# Side-chain replacements in an antibody Fv modelled against gluconokinase

The target was gluconokinase from Oceaniradius stylonematis.

Target sequence: MAWRISILQVATTNLVAVVMGPCGVGKSAVAAEAARRMGGGFVEADDHHTAHAKARMAAGDALTDDARMPWLDRVGEAARQAERPTIVACSALKRQYRDRLRHVLGSVLFVHLTAPRQVIAERLAARRGHFAGAELLDSQLATLEPLGPDEAGITLDVRAPLASVCETVLDFMAAQAVANFKQDDGGATSNVIRQHMQGR

Starting Fv, numbered sequentially along each chain: VH: QVQLQQPGAELVKPGASVKLSCKASGYTFTEHHMHWVKQRPGRGLEWIGRIYPDNGVTAYNEKFKSKATLTVDKPSSTAYMALSSLTSADSAVYYCARALEPSGSGFAYWGQGTTLTVSS VL: QAVVTQESALTTSPGETVTLTCRSSTGAVTTGNDANWVQEKPDHLFTGLIGGTSNRVPGVPARFSGSLIGDKAALTITGGQTEDEAIYFCALRYDNLRVFGGGTKLTVL

Co-folded model of the target and the binder:
């Protein structure tokens, strides 16, 4: 714990990560807790819909891809202004949505939260109506485009406790900070940091 | 109402250390980053660093990394900045400041500043 | 290191609109630079006016507004008052670093 925090402070990470995935996987809880542990900023993408867009979605209307792009721009701008490191909670289900966020933010890491469909469906049923959650979940799973091999990110199973998922997010971001630091300083300091990240 | 209270003045000798305080009230201390800023006459303002009081995580201006140490005491809602190996260049007014939003950065609310004089 | 540049002094009159600017040596100022504007009055009385480029701090009079104009951050005082005579600093963020400008002395005649 303490040496990991110390390494993050030394690396002076300026990373932005997006915690993505379908409804019910705990994006907001994971993102908020990870940001808190790092002393950084948290951005909730759902806070950046217009009132008009919220009313449409409450009435059952899905936003088109073209209508989502201004929203993603607002999410990206909020993340640009947030404290670093920045963790964003955003479904970001399609590659084009992720591309839009990268356009605004530059380098972005994606953390794809996943679980077997049944696990997600059970979580949604415990929160609201079982059949309504299942239809939305199925629609989102059908929409989901997994991270491409060229996209910086990881996929995490959220059946682990929240604390463990957050620890993995921190480890992932620390490893990325080491990789960036290696490129900048010729390797010596990066090797020491990398060894700490590998659990030594 | 957000308030950041600092002592008005400190007089110290070269080579010593000092710990400056900033007592916060009117908000939840652990939810907002606290910043420290140095002002010398004719030299403008310099950002020293920030601390997140919830867990003590810091970020520093590299210029001040070996000079300043930021800590908090959560029970008293007080942020501290320790300055070491004092010289006349450290004579300045030091402010604590808080951002407007919990996740935002910046300098919305200011303490009244502590005037530090380093003199033999 | 980045240099943040402001006008050293500006003069205005009560009721007039004045715009203070904040320039970055690294290029155009963007929302990612999280421009902040603060006011200094005698003796060392600092008050935050604007954060996040354009977000007015609660309690700050509506005549103060923040924006980006061209490549610079700007503070506009619409209908200035005699009590607005002060030194105004901007601060720009570069990743985790914050850099203040040299300050603009605003005189209200």
């Amino acid at each position: 714990m303490a040496w990991r925090i110390s390494i993050l402070q030394v690396a002076t990470t300026n990373l932005v990560a997006v915690v993505m995935g379908p409804c019910g996987v705990g994006k907001s809880a994971v993102a908020a807790e990870a940001a808190r542990r790092m002393g950084g900023g948290f951005v909730e993408a759902d806070d950046h819909h217009t009132a008009h867009a919220k009313a449409r979605m409450a009435a059952g209307d899905a936003l088109t891809d073209d209508a989502r792009m201004p929203w993603l721009d607002r999410v990206g701008e909020a993340a640009r202004q947030a404290e670093r490191p920045t963790i964003v909670a955003c479904s970001a289900l399609k590659r084009q949505y992720r591309d839009r966020l990268r356009h605004v933010l530059g380098s972005v890491l994606f953390v794809h939260l996943t679980a077997p469909r049944q696990v997600i469906a059970e979580r949604l049923a415990a929160r609201r109506g079982h059949f309504a959650g299942a239809e939305l979940l199925d629609s989102q799973l059908a929409t989901l485009e997994p991270l491409g091999p060229d996209e910086a990110g990881i996929t995490l199973d959220v059946r682990a406790p929240l604390a463990s998922v957050c620890e993995t997010v921190l480890d992932f971001m620390a490893a990325q900070a080491v990789a960036n630091f290696k490129q900048d300083d010729g390797g010596a300091t990066s090797n020491v940091i990398r060894q700490h990240m590998q659990g030594r | 109402q957000v308030q950041l209270q600092q002592p008005g003045a400190e007089l110290v000798k070269p080579g010593a250390s000092v710990k400056l305080s900033c007592k916060a009230s009117g908000y939840t201390f652990t939810e907002h980053h606290m910043h420290w800023v140095k002002q010398r006459p004719g030299r403008g303002l310099e950002w020293i660093g920030r601390i997140y009081p919830d867990n003590g995580v810091t970020a520093y201006n590299e210029k001040f990394k070996s000079k300043a140490t930021l800590t908090v005491d959560k029970p008293s809602s007080t942020a501290y900045m320790a300055l070491s190996s004092l010289t006349s260049a450290d004579s300045a007014v030091y402010y604590c400041a808080r951002a407007l939003e919990p996740s935002g950065s910046g300098f919305a609310y200011w303490g009244q500043g502590t005037t530090l004089t380093v003199s033999s | 290191q980045a240099v943040v540049t402001q006008e050293s002094a500006l003069t205005t009159s009560p009721g007039e609109t004045v715009t203070l600017t904040c320039r970055s040596s690294t290029g155009a100022v963007t929302t990612g630079n999280d421009a902040n504007w603060v006011q200094e009055k005698p003796d060392h009385l600092f008050t935050g006016l604007i954060g996040g480029t354009s977000n007015r701090v609660p309690g700050v009079p509506a005549r103060f507004s923040g924006s980006l104009i061209g490549d610079k951050a700007a503070l506009t005082i619409t209908g200035g008052q005699t009590e607005d005579e002060a030194i105004y600093f901007c601060a720009l963020r570069y990743d985790n670093l914050r850099v203040f400008g040299g300050g603009t002395k605003l005189t209200v005649l």

All structures and outcomes were computed rather than measured, so every statement about binding is a prediction from a modelled interface.

## Step 1: VH S103L, VH G104F and VL R98F

Carrying VH S103L, VH G104F and VL R98F, the binder was predicted to interact far more weakly than its parent, the starting design. In CDR-H3, S103 had hydrogen-bonded to the backbones of target F42 and E83, while G104 grazed Q81 and E83. In CDR-L3, R98 had formed a salt bridge with target E83.

The variant could not be placed reliably. Lost charge pairing and added hydrophobic bulk were both plausible causes, and the parent was kept.

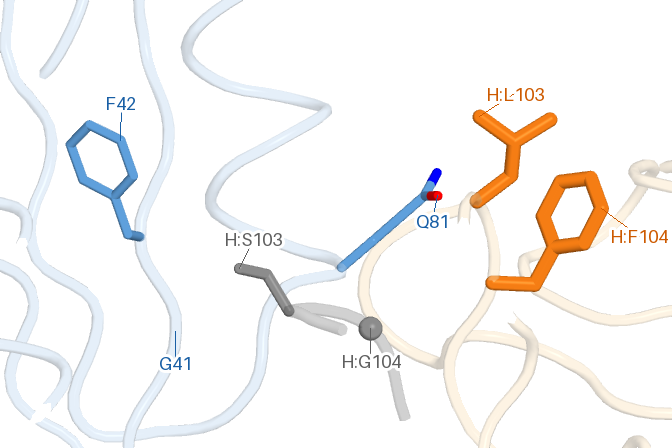
VH S103L and G104F overlaid on the parent's pose near target G41, F42 and Q81, with old side chains gray, new ones orange and target residues blue. Dashes in these pictures mark polar contacts in a single prediction; only those that persist from model to model count as bonds in the text.

## Step 2: VH D54G, VL D34G and VL R93N

Together, VH D54G, VL D34G and VL R93N were predicted to be highly unfavorable for binding. D54 in CDR-H2 had lain against target R36 in a salt bridge, which glycine cannot form. VL R93 had hydrogen-bonded to the backbones of target R80 and A82, probably beyond asparagine's reach, while VL D34 only brushed Q81. No dependable pose emerged, and the three effects could not be separated.

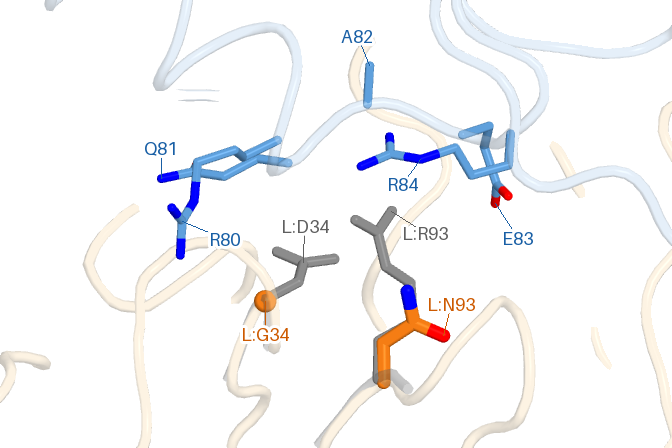
VL R93N and D34G overlaid on the parent's pose beside target R80 to R84.

## Step 3: VL T31A

Due to VL T31A, the predicted interaction was undermined. This CDR-L1 threonine had hydrogen-bonded to E77 on a target helix. Alanine lacks the hydroxyl, and the variant had no well-defined pose, suggesting that the bond helped to position the loop. Threonine was retained.

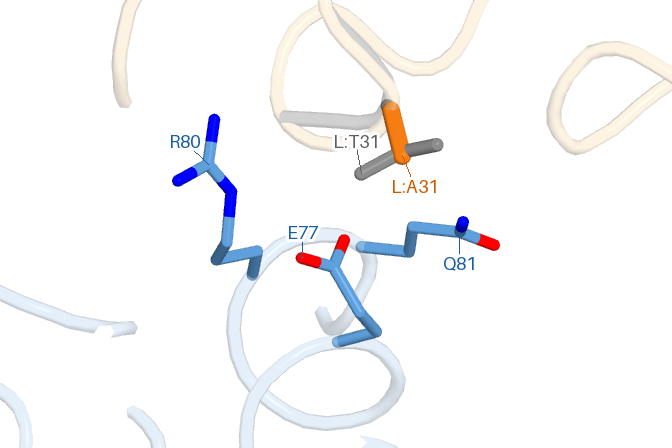
VL T31A overlaid on the parent's pose near target E77, R80 and Q81.

## Step 4: VH S105A

With VH S105A, the modelled interaction roughly matched that of the parent. The CDR-H3 serine had rested against target E83, whereas alanine made only glancing contact with Q81 and E83. The hydroxyl appeared dispensable, but the parent was left unchanged.

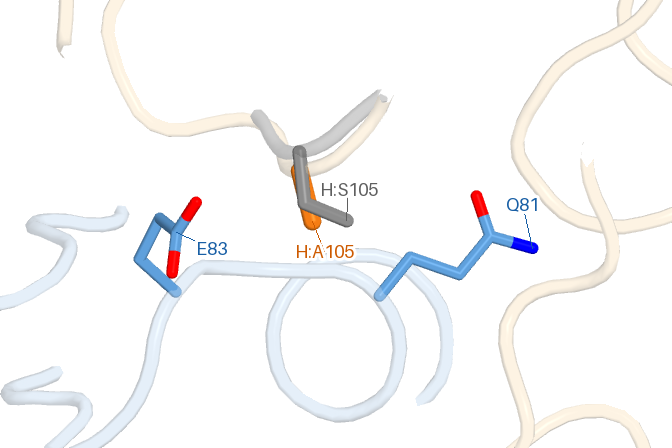
VH S105A beside target Q81 and E83.

## Step 5: VH G104K, VH S105A and VL D95S

The combination of VH G104K, VH S105A and VL D95S was predicted to favor binding, and it became the new parent. The contacts changed little and did not explain the gain. VH K104 still only skirted target Q81 and E83, VH A105 lay against E83, and VL S95 in CDR-L3 met N14 as aspartate had.

Adding a positive charge and removing a negative one may have suited the surroundings of target E83. Alanine had been neutral alone, but no single replacement could be credited.

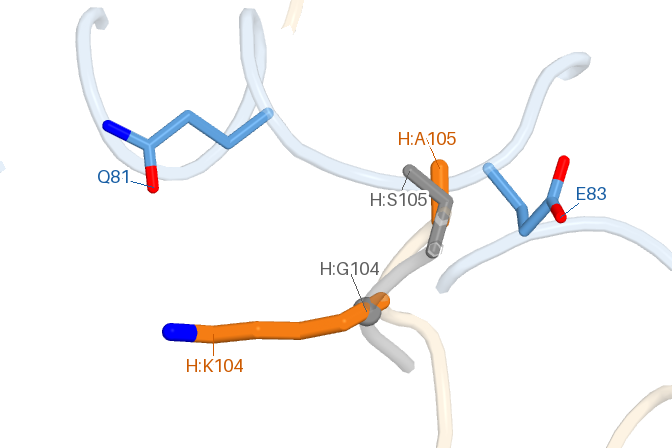
VH S105A and G104K near target Q81 and E83.

## Step 6: VH T58M

Due to VH T58M, the predicted interaction was severely undermined, and the replacement was dropped. T58 in CDR-H2 had no consistent contact with the target, so lost contacts could not explain the variant's uncertain pose. Removing a β-branched residue may have disturbed the segment carrying VH V57, which touched target M38.

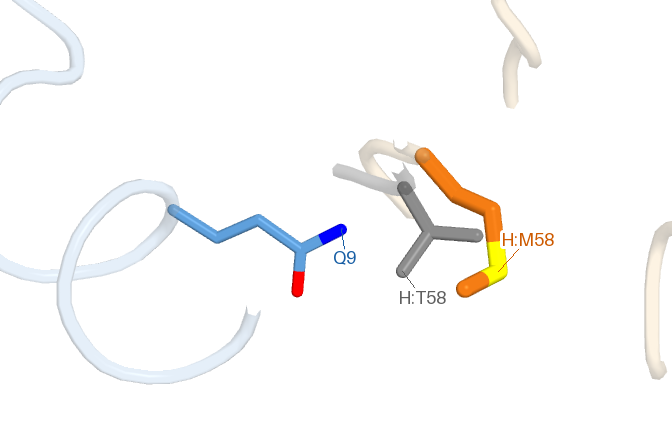
VH T58M shown with target Q9.

## Step 7: VL G52Q

Carrying VL G52Q, the binder formed a much weaker modelled interaction than the parent, which was kept. The CDR-L2 glycine had been at the edge of contact with target Q81, and glutamine gave no reliable pose. There may have been too little room for a side chain, or the loop may have needed glycine's backbone freedom.

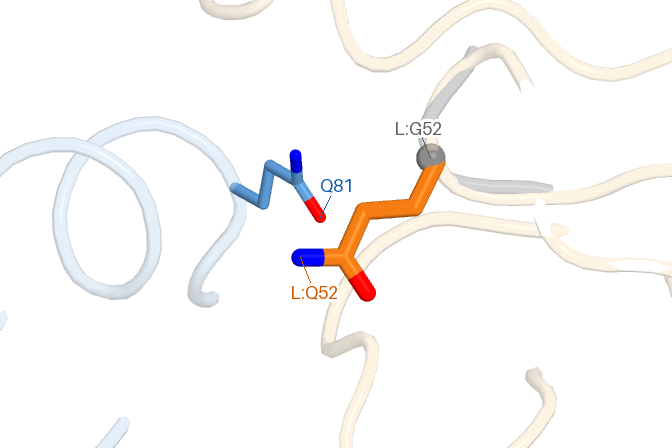
VL G52Q overlaid on the parent's pose beside target Q81.

## Step 8: VL D34T

VL D34T was predicted to be favorable for binding and was carried forward. The CDR-L1 aspartate had scarcely reached target Q81, whereas threonine packed against it, although VH A105 lost its packing on E83. A compact, neutral side chain probably fitted against the glutamine at a lower desolvation cost than a carboxylate.

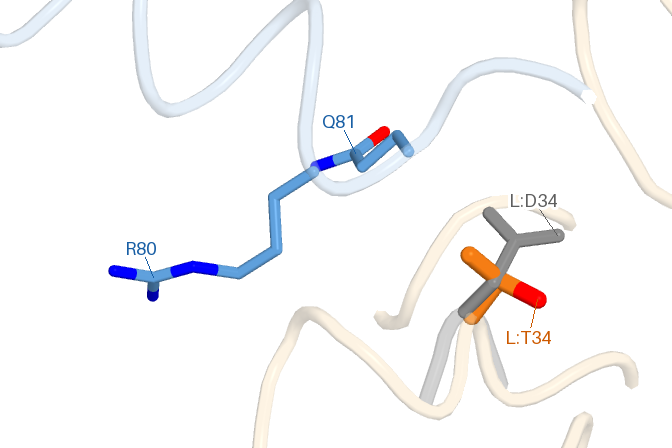
VL D34T beside target R80 and Q81.

## Step 9: VH A105P

Due to VH A105P, the modelled interaction was reinforced, and this variant became the parent. Alanine had shared a main-chain hydrogen bond with target Q81. Proline gave this up and packed against target A82 and E83, and its ring may also have stiffened CDR-H3.

Other contacts shifted too. VH N55 gained a hydrogen bond to the backbone of target R37, while VH S103 lost its bond to F42. VL T31 gained packing on target Q81 but lost packing on E77 and a hydrogen bond to R80.

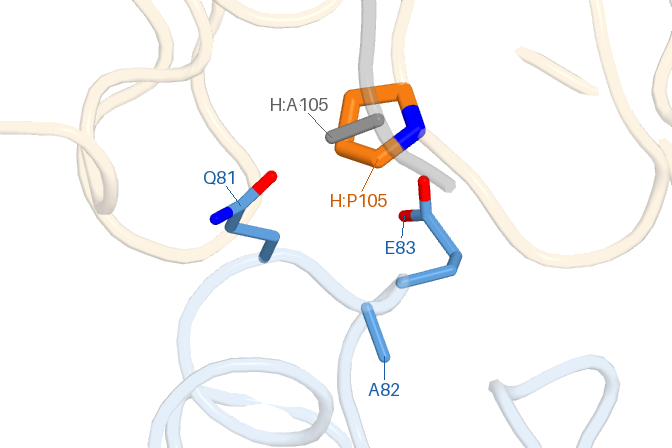
VH A105P beside target Q81, A82 and E83.

## Step 10: VL R93Y

With VL R93Y, the predicted interaction was weaker than the parent's, so arginine stayed. It had hydrogen-bonded to the backbones of target R80 and A82, despite lying near the positive R84. Tyrosine instead packed on R84 and bonded to its backbone. VH S103 regained its bond to target F42, while VH N55 lost its bond to R37.

Arginine's several donors apparently suited the carbonyls at this helix end well enough to outweigh the charge repulsion.

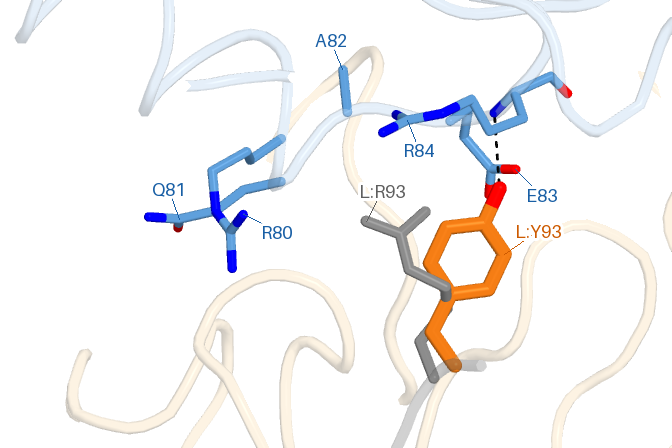
VL R93Y beside target R80 to R84.

## Step 11: VH K104N

VH K104N was computed to be unfavorable for binding and was not adopted. Lysine had lightly touched target Q81 and E83, whereas asparagine made no lasting contact. The main-chain hydrogen bond to target E83 moved from VH S103 to VH P102, and target Q81 gained packing from VH P105 and a hydrogen bond from VL T53.

These additions did not compensate. Lysine may have offered longer-range attraction to target E83 or supported a better loop position.

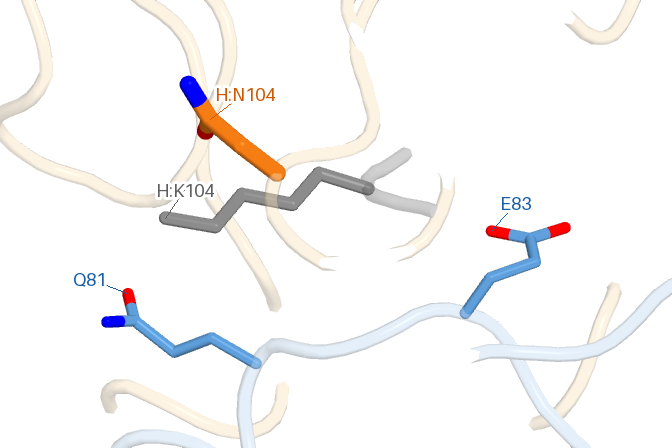
VH K104N near target Q81 and E83.

## Step 12: VL G32V

After VL G32V, the predicted interaction was essentially undisturbed. Valine packed against target R80, which the CDR-L1 glycine had only grazed, and VL T31 recovered its hydrogen bond to that residue. The extra contacts brought no clear advantage, and glycine was kept.

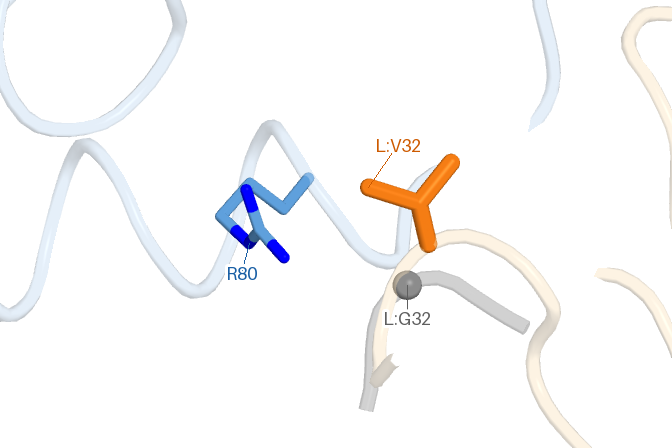
VL G32V beside target R80.

## Step 13: VH R50I, N55D and S103N

Carrying VH R50I, N55D and S103N, the binder was predicted to interact far more weakly than the parent and was set aside. R50 in CDR-H2 had formed a salt bridge with target E83 and hydrogen bonds to the backbones of G39 and R84. VH N55 had bonded to the backbones of target R36 and R37, while VH S103 packed on G41 and paired with the E83 main chain.

No credible pose remained. Neither isoleucine nor ionized aspartate can donate side-chain hydrogen bonds, which suggested a cause without isolating one.

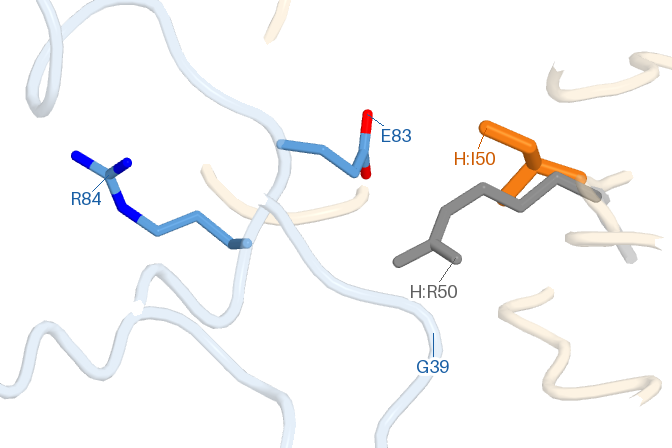
VH R50I overlaid on the parent's pose near target G39, E83 and R84.

## Step 14: VL S95A

VL S95A was predicted to be about neutral for binding, and serine remained. Alanine packed against target N14 as serine had, although VH N55 lost its bond to target R37. The hydroxyl seemed to contribute little.

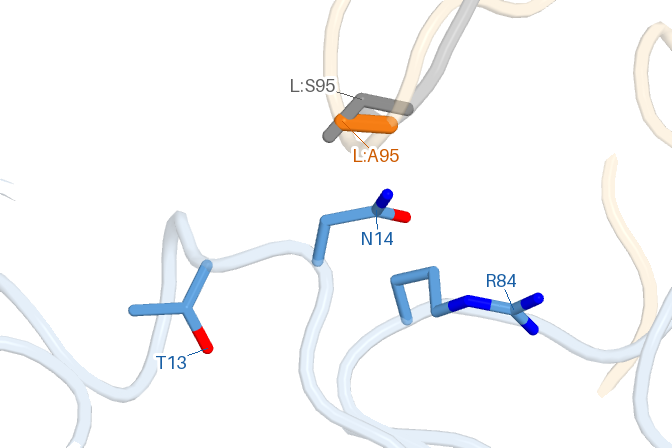
VL S95A near target T13, N14 and R84.

## The resulting design

The best design was that of step 9, which differed from the start by VH G104K, VH S105P, VL D34T and VL D95S. Its interface was modelled with confidence, and its predicted binding was far better than that of the starting Fv.

Its sequence: VH: QVQLQQPGAELVKPGASVKLSCKASGYTFTEHHMHWVKQRPGRGLEWIGRIYPDNGVTAYNEKFKSKATLTVDKPSSTAYMALSSLTSADSAVYYCARALEPSKPGFAYWGQGTTLTVSS VL: QAVVTQESALTTSPGETVTLTCRSSTGAVTTGNTANWVQEKPDHLFTGLIGGTSNRVPGVPARFSGSLIGDKAALTITGGQTEDEAIYFCALRYSNLRVFGGGTKLTVL

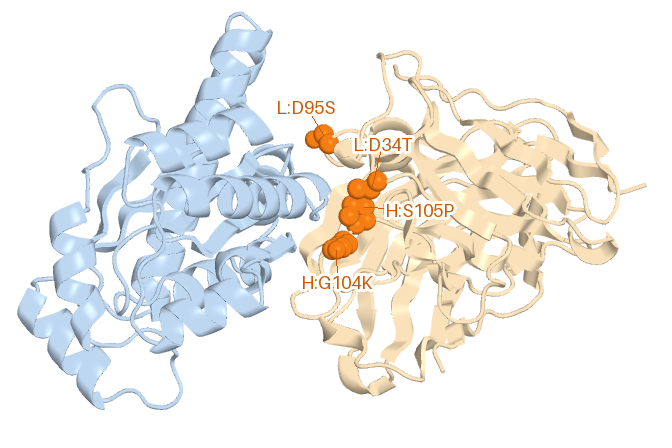
The whole complex, with the target pale blue, the binder pale orange and side chains that differ from the start as orange spheres.

## What the predictions favored

The predictions favored a polar framework around two target stretches, R36 to G41 and E77 to R84. Target E83 was paired with the arginines VH R50 and VL R98, and target R36 with the acidic VH D54. Exposed target backbone took hydrogen bonds from VH H33, R50, N55 and S103 and from VL R93 and N96, while VH Y52 and V57 supplied packing. The threonines VL T30 and T31 bonded to target R80 and E77. Of all these positions, only VL T31 and R93 were tested singly, and both preferred their original residues.

Around target Q81 to E83, the models favored compact packing from threonine at VL 34 and proline at VH 105, with lysine preferred over asparagine at VH 104. VL 95 accepted serine or alanine, and VL 32 glycine or valine. The predictions argued against removing several charged or hydrogen-bonding groups at once, and against long side chains at VL G52 or VH T58, even though those residues made little or no contact with the target.